Biochemist: The target is a bacterial protein with a glycosyltransferase 2-like domain, and the binder is a 93-residue miniprotein.

Target: MKSCEQRADSLSDHNSHHPIVSVLMPCYNSSDTVDGAIDSILRQTMQALEMVIVDDGSDDETPEKLTDWSMKDRRVRVIHQDHAGIVPALNVGLQACRAAFIARMDADDLSDPNRLSKQLGFLEAAPELAGASCLVDVFPPEVVRQGFKVYVDWLNSLVSPEDIHRQMFVESPMAHPSVMIRRAWLERVGGYQDKGWPEDYDLWLRLHLAGARFAKVPQVLLSWREHPGRLTRTDSRYSVENFLRAKSHYLVRGPLRDRGSVIIWGAGQMGGRLSKHLLRDGAPLVAFVDVDPKRVGGQRRGRPVVGPSGLMAIWQQADRPIVLAAVGARGARQLIRAQLKEMGLREGQDWLAAA

Starting binder: MELKDLSKEEKFVLKFVKANYLSDDGWDAEDKKGIKILKKAKKLFINEEGTVDEAIEALKEIAEYFKENGYSEATVEELKDLAEELQKIKNKN

Here is the predicted structure of the unmutated complex.
Amino acid sequence: MKSCEQRADSLSDHNSHHPIVSVLMPCYNSSDTVDGAIDSILRQTMQALEMVIVDDGSDDETPEKLTDWSMKDRRVRVIHQDHAGIVPALNVGLQACRAAFIARMDADDLSDPNRLSKQLGFLEAAPELAGASCLVDVFPPEVVRQGFKVYVDWLNSLVSPEDIHRQMFVESPMAHPSVMIRRAWLERVGGYQDKGWPEDYDLWLRLHLAGARFAKVPQVLLSWREHPGRLTRTDSRYSVENFLRAKSHYLVRGPLRDRGSVIIWGAGQMGGRLSKHLLRDGAPLVAFVDVDPKRVGGQRRGRPVVGPSGLMAIWQQADRPIVLAAVGARGARQLIRAQLKEMGLREGQDWLAAA
Amino acid sequence: MELKDLSKEEKFVLKFVKANYLSDDGWDAEDKKGIKILKKAKKLFINEEGTVDEAIEALKEIAEYFKENGYSEATVEELKDLAEELQKIKNKN
């Protein structure tokens, strides 16, 4: 009979060759934070893991620190490459992952010690799910800004698959470093793609259109770092307009694919900006709905703007219509949902939230 | 304090606003209020023509306009956070 110490050693060796979870962590110039991120993964109560780290051409102390970690723990595997950007780094790492479950991690965040065990147990109990996120908190408190706090509060409110799928076209519904996804689903959609817009939202939308469903473990299992310089991110990939281009691209290829008529609820700036991309992508836009009497009776993009009472006259004459709700103001989405339900329209079938 | 006199590091707010809110494909305002606000914002955040105080007030005006036009609370608060960052820069100088 193997001793407890021999069994632990055998389990560690077995897990580094045949891990249950691969943790995928891209790194670029992360010398100030990477030790904490790695330590938080290596301290996981679920020990059958590998950590696949891609050093994307760092020019600080990051490569030396990563090499040191790989010498200390055989579960740490480091790939060094010339700087190629986040999408190539993620795909290089994904190709090197061996496990059936892929957990994402960022080099500046911290994972709760029970994160992997709880996400893995959650997914094993729900084989129909493609993946699981979790709730997140943000730190350190002295640098956290109100806009990010508001977004995180919304993000943490999305727990069930229905919550996440209902909001899929509103905003990115899962924090990228908080997800665990079945490798087979990532393979089905071909991994990460670089289309000039947010790479994680692109992945979520492709998985969603392929029929993937997600949920969140309703516990805070990731600490998401806000940096003082986060507002200095000027990469146009993450701009509002590129977010809207991604949303339009996948709306047209998914929920709008078989529709003859698209109606946008919200003729303000968000609805106007979304409609520009939808028209560019060939969506059959026929009308807007708005509650503002100054807009009702006017036009937007050469289409009529009607009040809510005018929607069903358009609907009844339209060819396979769908409504996109493009109003993100607090409480507005709930009011629109109630109005559409009173009209007999079903969320997901007849309308969806798109802002 | 003039926007053109900000250091490279201090100009991060201007670059952020340009990248995230003032792209060429973005603001297609059809109402007179929106067109006026957008023109002012491009002057300040793209051309760097004006003062830090004017940029602070423009961000607050954009935030209110976006609130009235269907943008999320997170977006509205981010614009206010950017105004606060400019205020901190002004206060240090």

What is the site like?

Structural biologist: It spans helices, loops and a bit of strand, and is rich in arginine. All structures and outcomes here are computed, not measured.

Biochemist: Binder Phe16 packs against target Leu231, Asp25 pairs with target Arg245 and Arg280, Glu30 pairs with Arg300, and Asp31 grazes Gln269. How is predicted binding affected by isoleucine, tyrosine, glutamine and tyrosine in their respective places?

Structural biologist: Very negatively, with no reliable pose. Removing three acids beside a basic surface may be responsible.

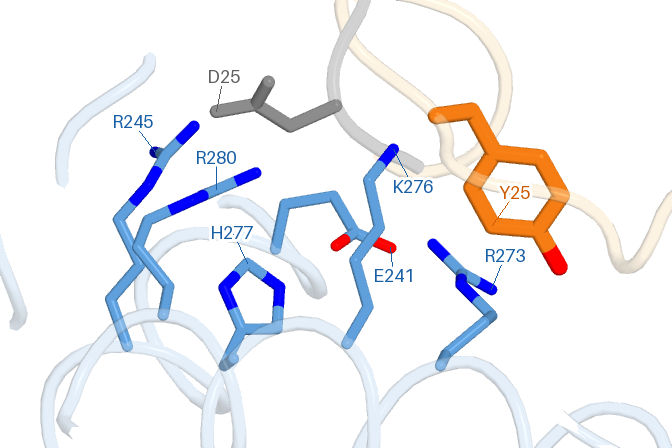
Tyrosine in place of Asp25, overlaid on the parent's pose near target Arg245 and Arg280, with old side chains gray, new ones orange and target residues blue. Each close-up shows one of several predicted models, with close polar atoms joined by dashes; the text follows the consensus of the predictions, so the two can differ.

Biochemist: Gly26 brushes target Glu241, Arg273 and Lys276, while Gly70 hydrogen-bonds backbone to backbone with target Gly328. With tryptophan in place of Gly26 and lysine in place of Gly70, should we expect improvement?

Structural biologist: No, expect a steep decline, without a credible pose. Either loop may need glycine's small size or flexibility.

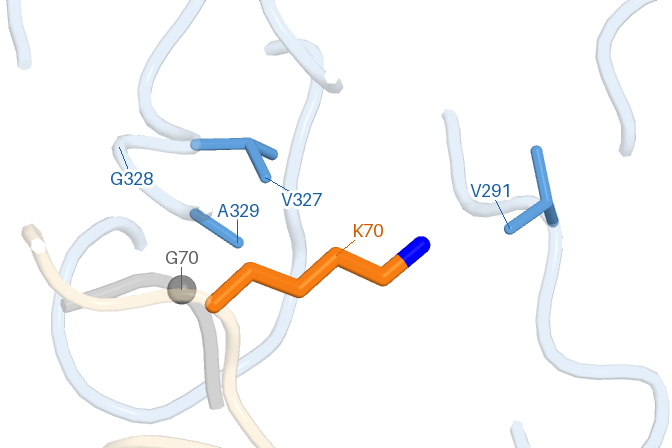
Lysine in place of Gly70, overlaid on the parent's pose near target Val327 and Gly328.

Biochemist: Ser23 rests against target Glu241. Tell me whether proline in its place leaves predicted binding better or worse.

Structural biologist: Better, and this becomes the parent. Proline keeps that contact and may stiffen the loop, although binder Asp25 loses a backbone hydrogen bond to target Lys276.

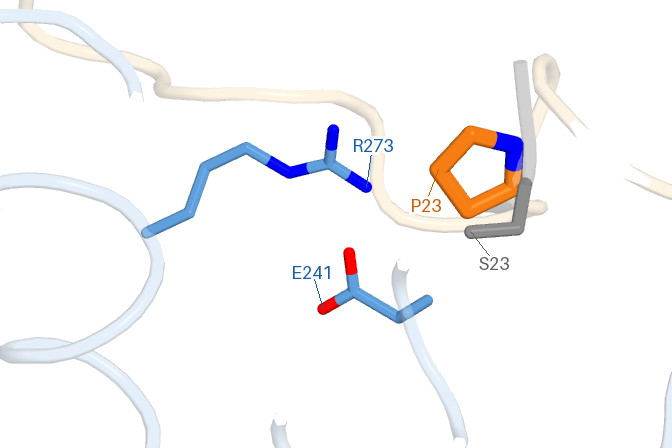
Proline in place of Ser23, near target Glu241 and Arg273.

Biochemist: Glu77 packs against target Gln146. Does tyrosine in its place compromise recognition?

Structural biologist: No, predicted recognition is about unchanged, so the parent stays. The ring also reaches target Val150, to no evident benefit.

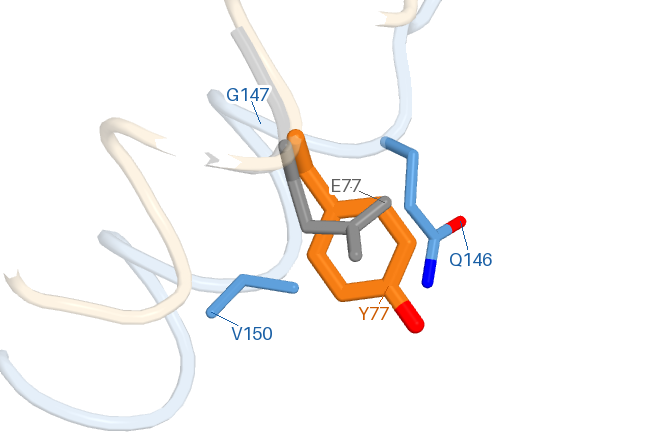
Tyrosine in place of Glu77, near target Gln146 and Val150.

Biochemist: Asn20 hydrogen-bonds to target Arg233's backbone, Glu30 pairs with target Arg301, and Tyr65 and Tyr71 pack against target Gln269, with Tyr71 also engaging Met270 and Arg273. How do threonine, glycine, phenylalanine and glutamine in their respective places affect predicted binding?

Structural biologist: Very negatively; no dependable pose emerges. Several polar contacts are at stake together, so no single substitution can be blamed.

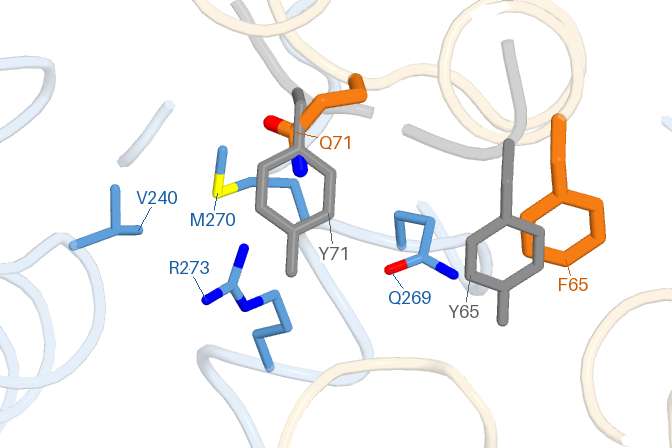
Glutamine in place of Tyr71 and phenylalanine in place of Tyr65, near target Gln269, Met270 and Arg273.

Biochemist: Phe16 touches target Arg230 and Leu231, Asp28 pairs with target Arg300 and Arg301, Asp81 hydrogen-bonds to the target backbone at Gln146 and Gly147, and Glu85 pairs with target Arg145. Should we expect improvement from methionine at both 16 and 28, serine at 81 and glutamine at 85?

Structural biologist: No, expect a large decline, with no trustworthy pose. Stripping acids from two separate patches plausibly contributes.

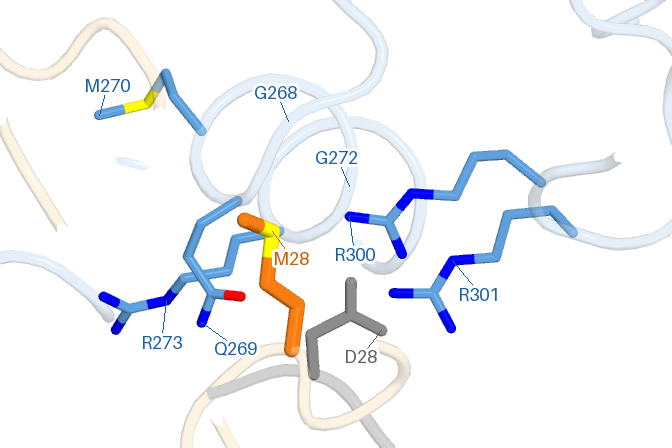
Methionine in place of Asp28, overlaid on the parent's pose near target Arg300 and Arg301.

Biochemist: Glu30 forms a salt bridge and a hydrogen bond with target Arg301. Is binding predicted to be better or worse with aspartate in its place?

Structural biologist: Neither, and the parent stands. The shorter acid only skims target Arg300 and Arg301, so those bonds seem dispensable, at least while the charge remains.

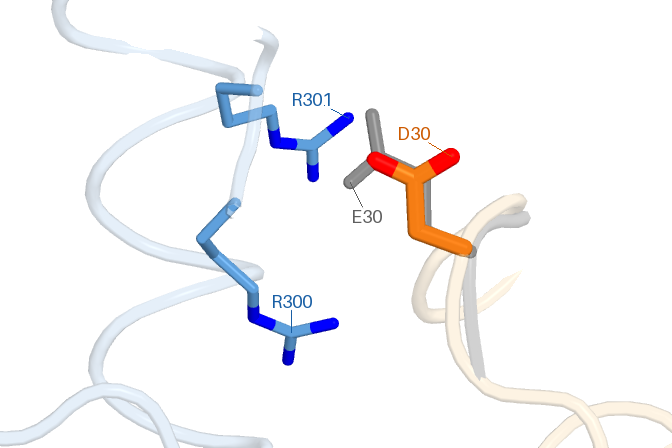
Aspartate in place of Glu30, near target Arg300 and Arg301.

Biochemist: Phe16, Pro23, Tyr71 and Glu85 contact target Leu231, Glu241, Arg273 and Arg145, respectively. Do methionine, glutamate, glutamine and alanine in their places compromise recognition?

Structural biologist: Yes, predicted recognition suffers. Met16 makes no lasting contact, Glu23 and Ala85 hardly any, and Gln71 trades the ring's contacts for a backbone bond to target Ala329. Lost packing is a likely contributor.

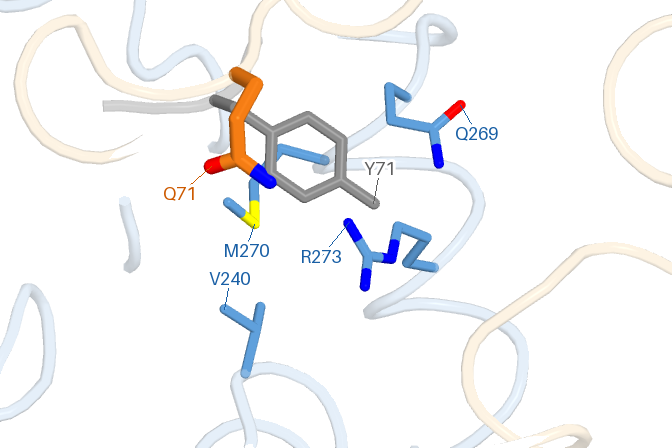
Glutamine in place of Tyr71, near target Gln269, Met270 and Arg273.

Biochemist: Phe16 lies against target Arg230 and Leu231, and Tyr65 against target Gln269. How is predicted binding affected by tyrosine in place of Phe16 and phenylalanine in place of Tyr65?

Structural biologist: Very positively, giving a new parent. The rings still meet Leu231 and Gln269. Binder Asp31 gains a hydrogen bond to Gln269, and Trp27's backbone gains one to target Lys276. The interface may settle better, though neither substitution can be credited alone.

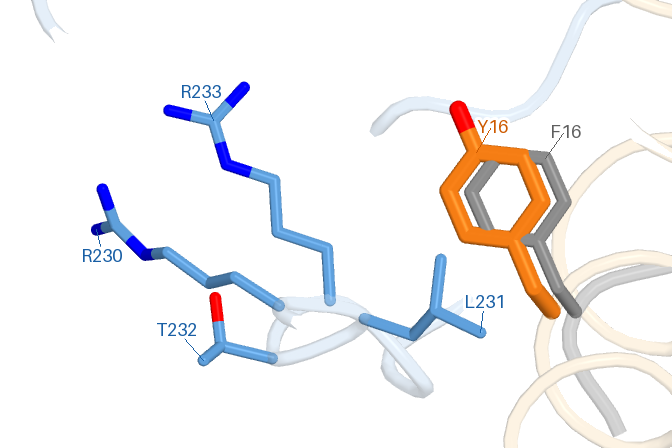
Tyrosine in place of Phe16, near target Arg230 and Leu231.

Biochemist: Take Asp31, hydrogen-bonded to target Gln269. Should we expect tyrosine in its place to improve the binder?

Structural biologist: No, expect a sharp decline. Tyrosine packs against target Arg300 but gives up the hydrogen bond. A small acid probably suits this basic neighborhood better than a bulky ring.

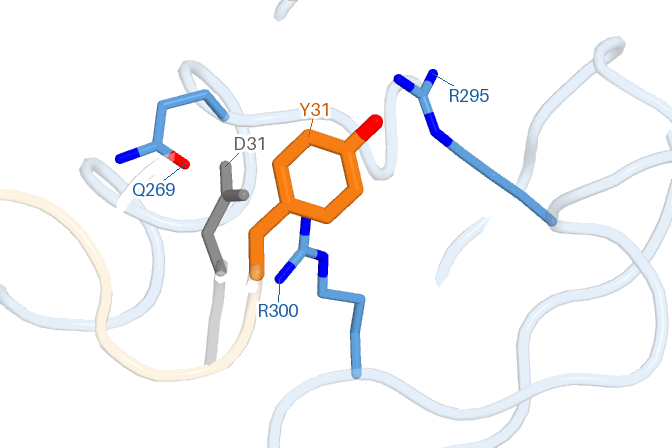
Tyrosine in place of Asp31, near target Gln269 and Arg300.

Biochemist: Glu68 grazes target Arg295, and Glu77 meets target Gln146. Tell me how arginine in place of Glu68 and aspartate in place of Glu77 compare with the parent.

Structural biologist: Far worse, by prediction. Asp77 keeps its contact, Arg68 finds no stable partner, and binder Asn20 and Tyr21 lose target Val240. Repulsion from Arg295 is possible, but the contacts don't establish a cause.

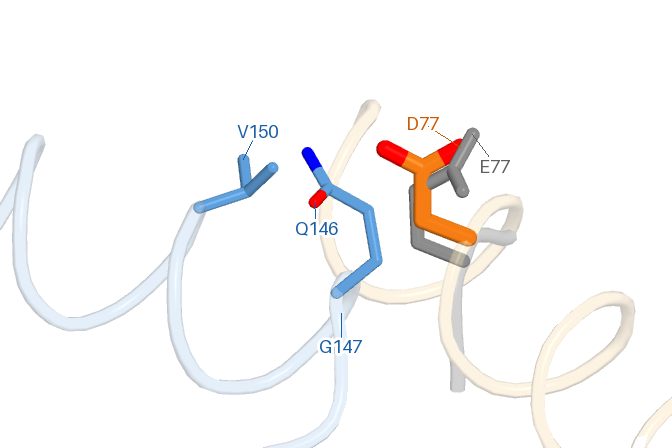
Aspartate in place of Glu77, near target Gln146 and Val150.

Biochemist: Pro23, Asp31, Glu77 and Glu85 engage target Glu241, Gln269, Gln146 and Arg145, respectively. Do tyrosine, glutamine, threonine and tyrosine in their places compromise recognition?

Structural biologist: Yes, severely in the prediction, which finds no convincing pose. Losing Pro23 or Asp31 could matter, but the substitutions can't be separated.

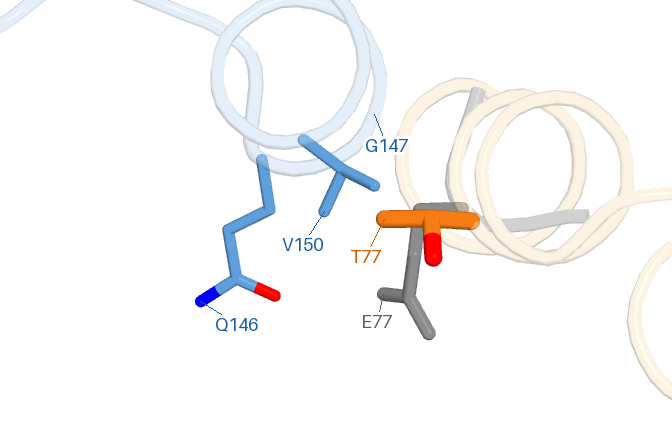
Threonine in place of Glu77, near target Gln146 and Gly147.

Biochemist: Asn20 shares a backbone hydrogen bond with target Val240, and Glu30 pairs with target Arg300 and Arg301. How is predicted binding affected by tyrosine in place of Asn20 and lysine in place of Glu30?

Structural biologist: Very negatively. Tyr20 adds packing against target Thr234, Asp235 and Tyr238, but Lys30 disengages, and the binder's backbone bonds to target Lys276 disappear. The arginines probably repel the lysine.

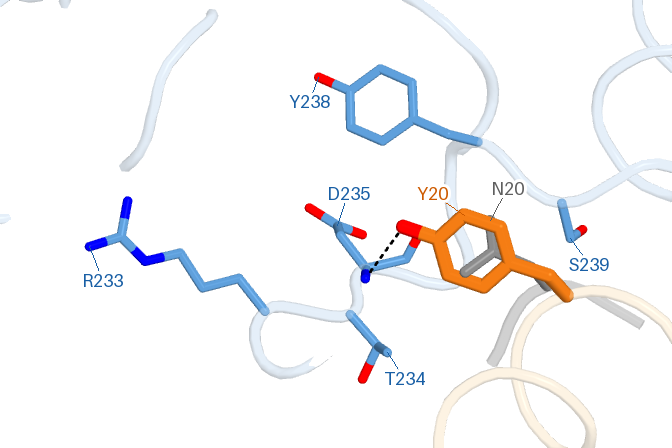
Tyrosine in place of Asn20, near target Thr234, Asp235 and Tyr238.

Biochemist: Phe12 packs against target Leu231, Asn20 bonds to target Val240, Glu78 skims target Gly147, and Asn91 has no regular partner. Should we expect improvement from leucine, arginine, aspartate and aspartate in their respective places?

Structural biologist: Yes, improvement is expected, and this becomes the parent. Arg20 keeps the backbone bond, packs against Val240 and hydrogen-bonds to target Tyr238's backbone. The other three make little or no contact, so arginine is the likeliest contributor, though never tried alone.

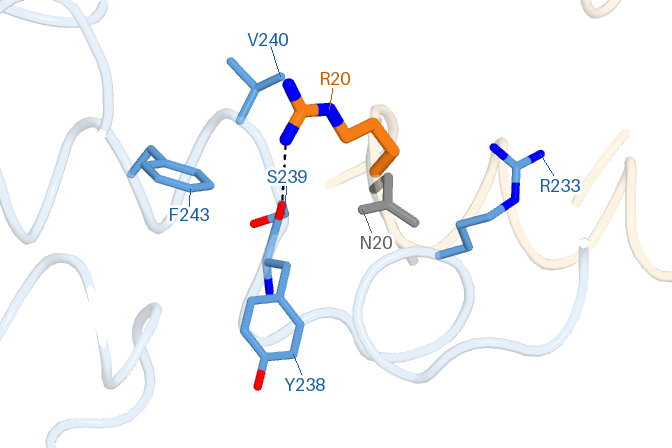
Arginine in place of Asn20, near target Tyr238 and Val240.

Biochemist: Glu85 forms a salt bridge with target Arg145. Does arginine in its place leave predicted binding better or worse?

Structural biologist: About equal, so glutamate stays. Arginine just brushes target Pro228 and Leu231, while binder Val13 picks up Leu231. The salt bridge appears expendable.

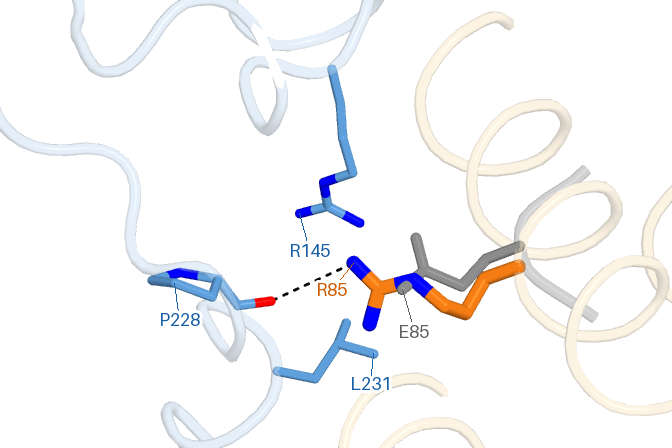
Arginine in place of Glu85, near target Arg145, Pro228 and Leu231.

Biochemist: Which design comes out best?

Structural biologist: The one carrying Leu12, Tyr16, Arg20, Pro23, Phe65, Asp78 and Asp91. It is predicted to bind far better than the start, with a confidently modelled interface.

Final binder: MELKDLSKEEKLVLKYVKARYLPDDGWDAEDKKGIKILKKAKKLFINEEGTVDEAIEALKEIAEFFKENGYSEATVEDLKDLAEELQKIKDKN

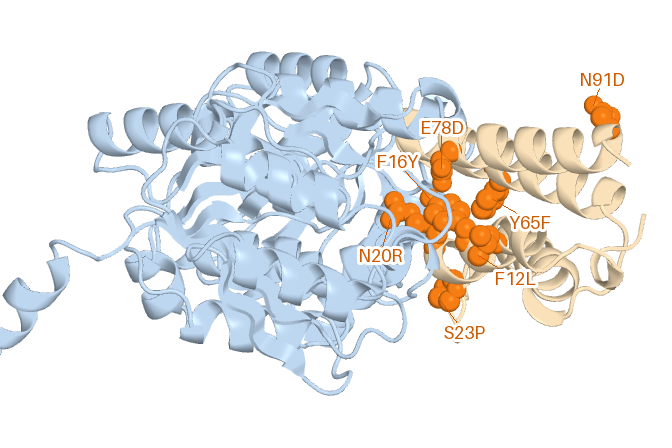
The final complex, with the target pale blue, the binder pale orange and side chains that differ from the start as orange spheres.

Biochemist: What does this target want from a binder?

Structural biologist: The predictions favor an acidic loop, with binder Asp28 and Glu30 facing target Arg300 and Arg301, and Asp31 bonding to Gln269. Around that glutamine they favor aromatic rings at binder positions 27, 65 and 71. Proline suits position 23, while Tyr16 and Arg20 have support only in combination.

Binder Asn69 and Gly70 supply backbone bonds, Glu73 pairs with target Arg330, Ala74 packs against target Val150 and Tyr151, and Asp81 holds the target backbone at Gln146 and Gly147, though none was varied alone. Position 77 tolerates tyrosine, and 85 arginine. The predictions argue against bulk at 31 and, less certainly, against enlarging Gly26 or Gly70 or placing positive charge at 30 or 68.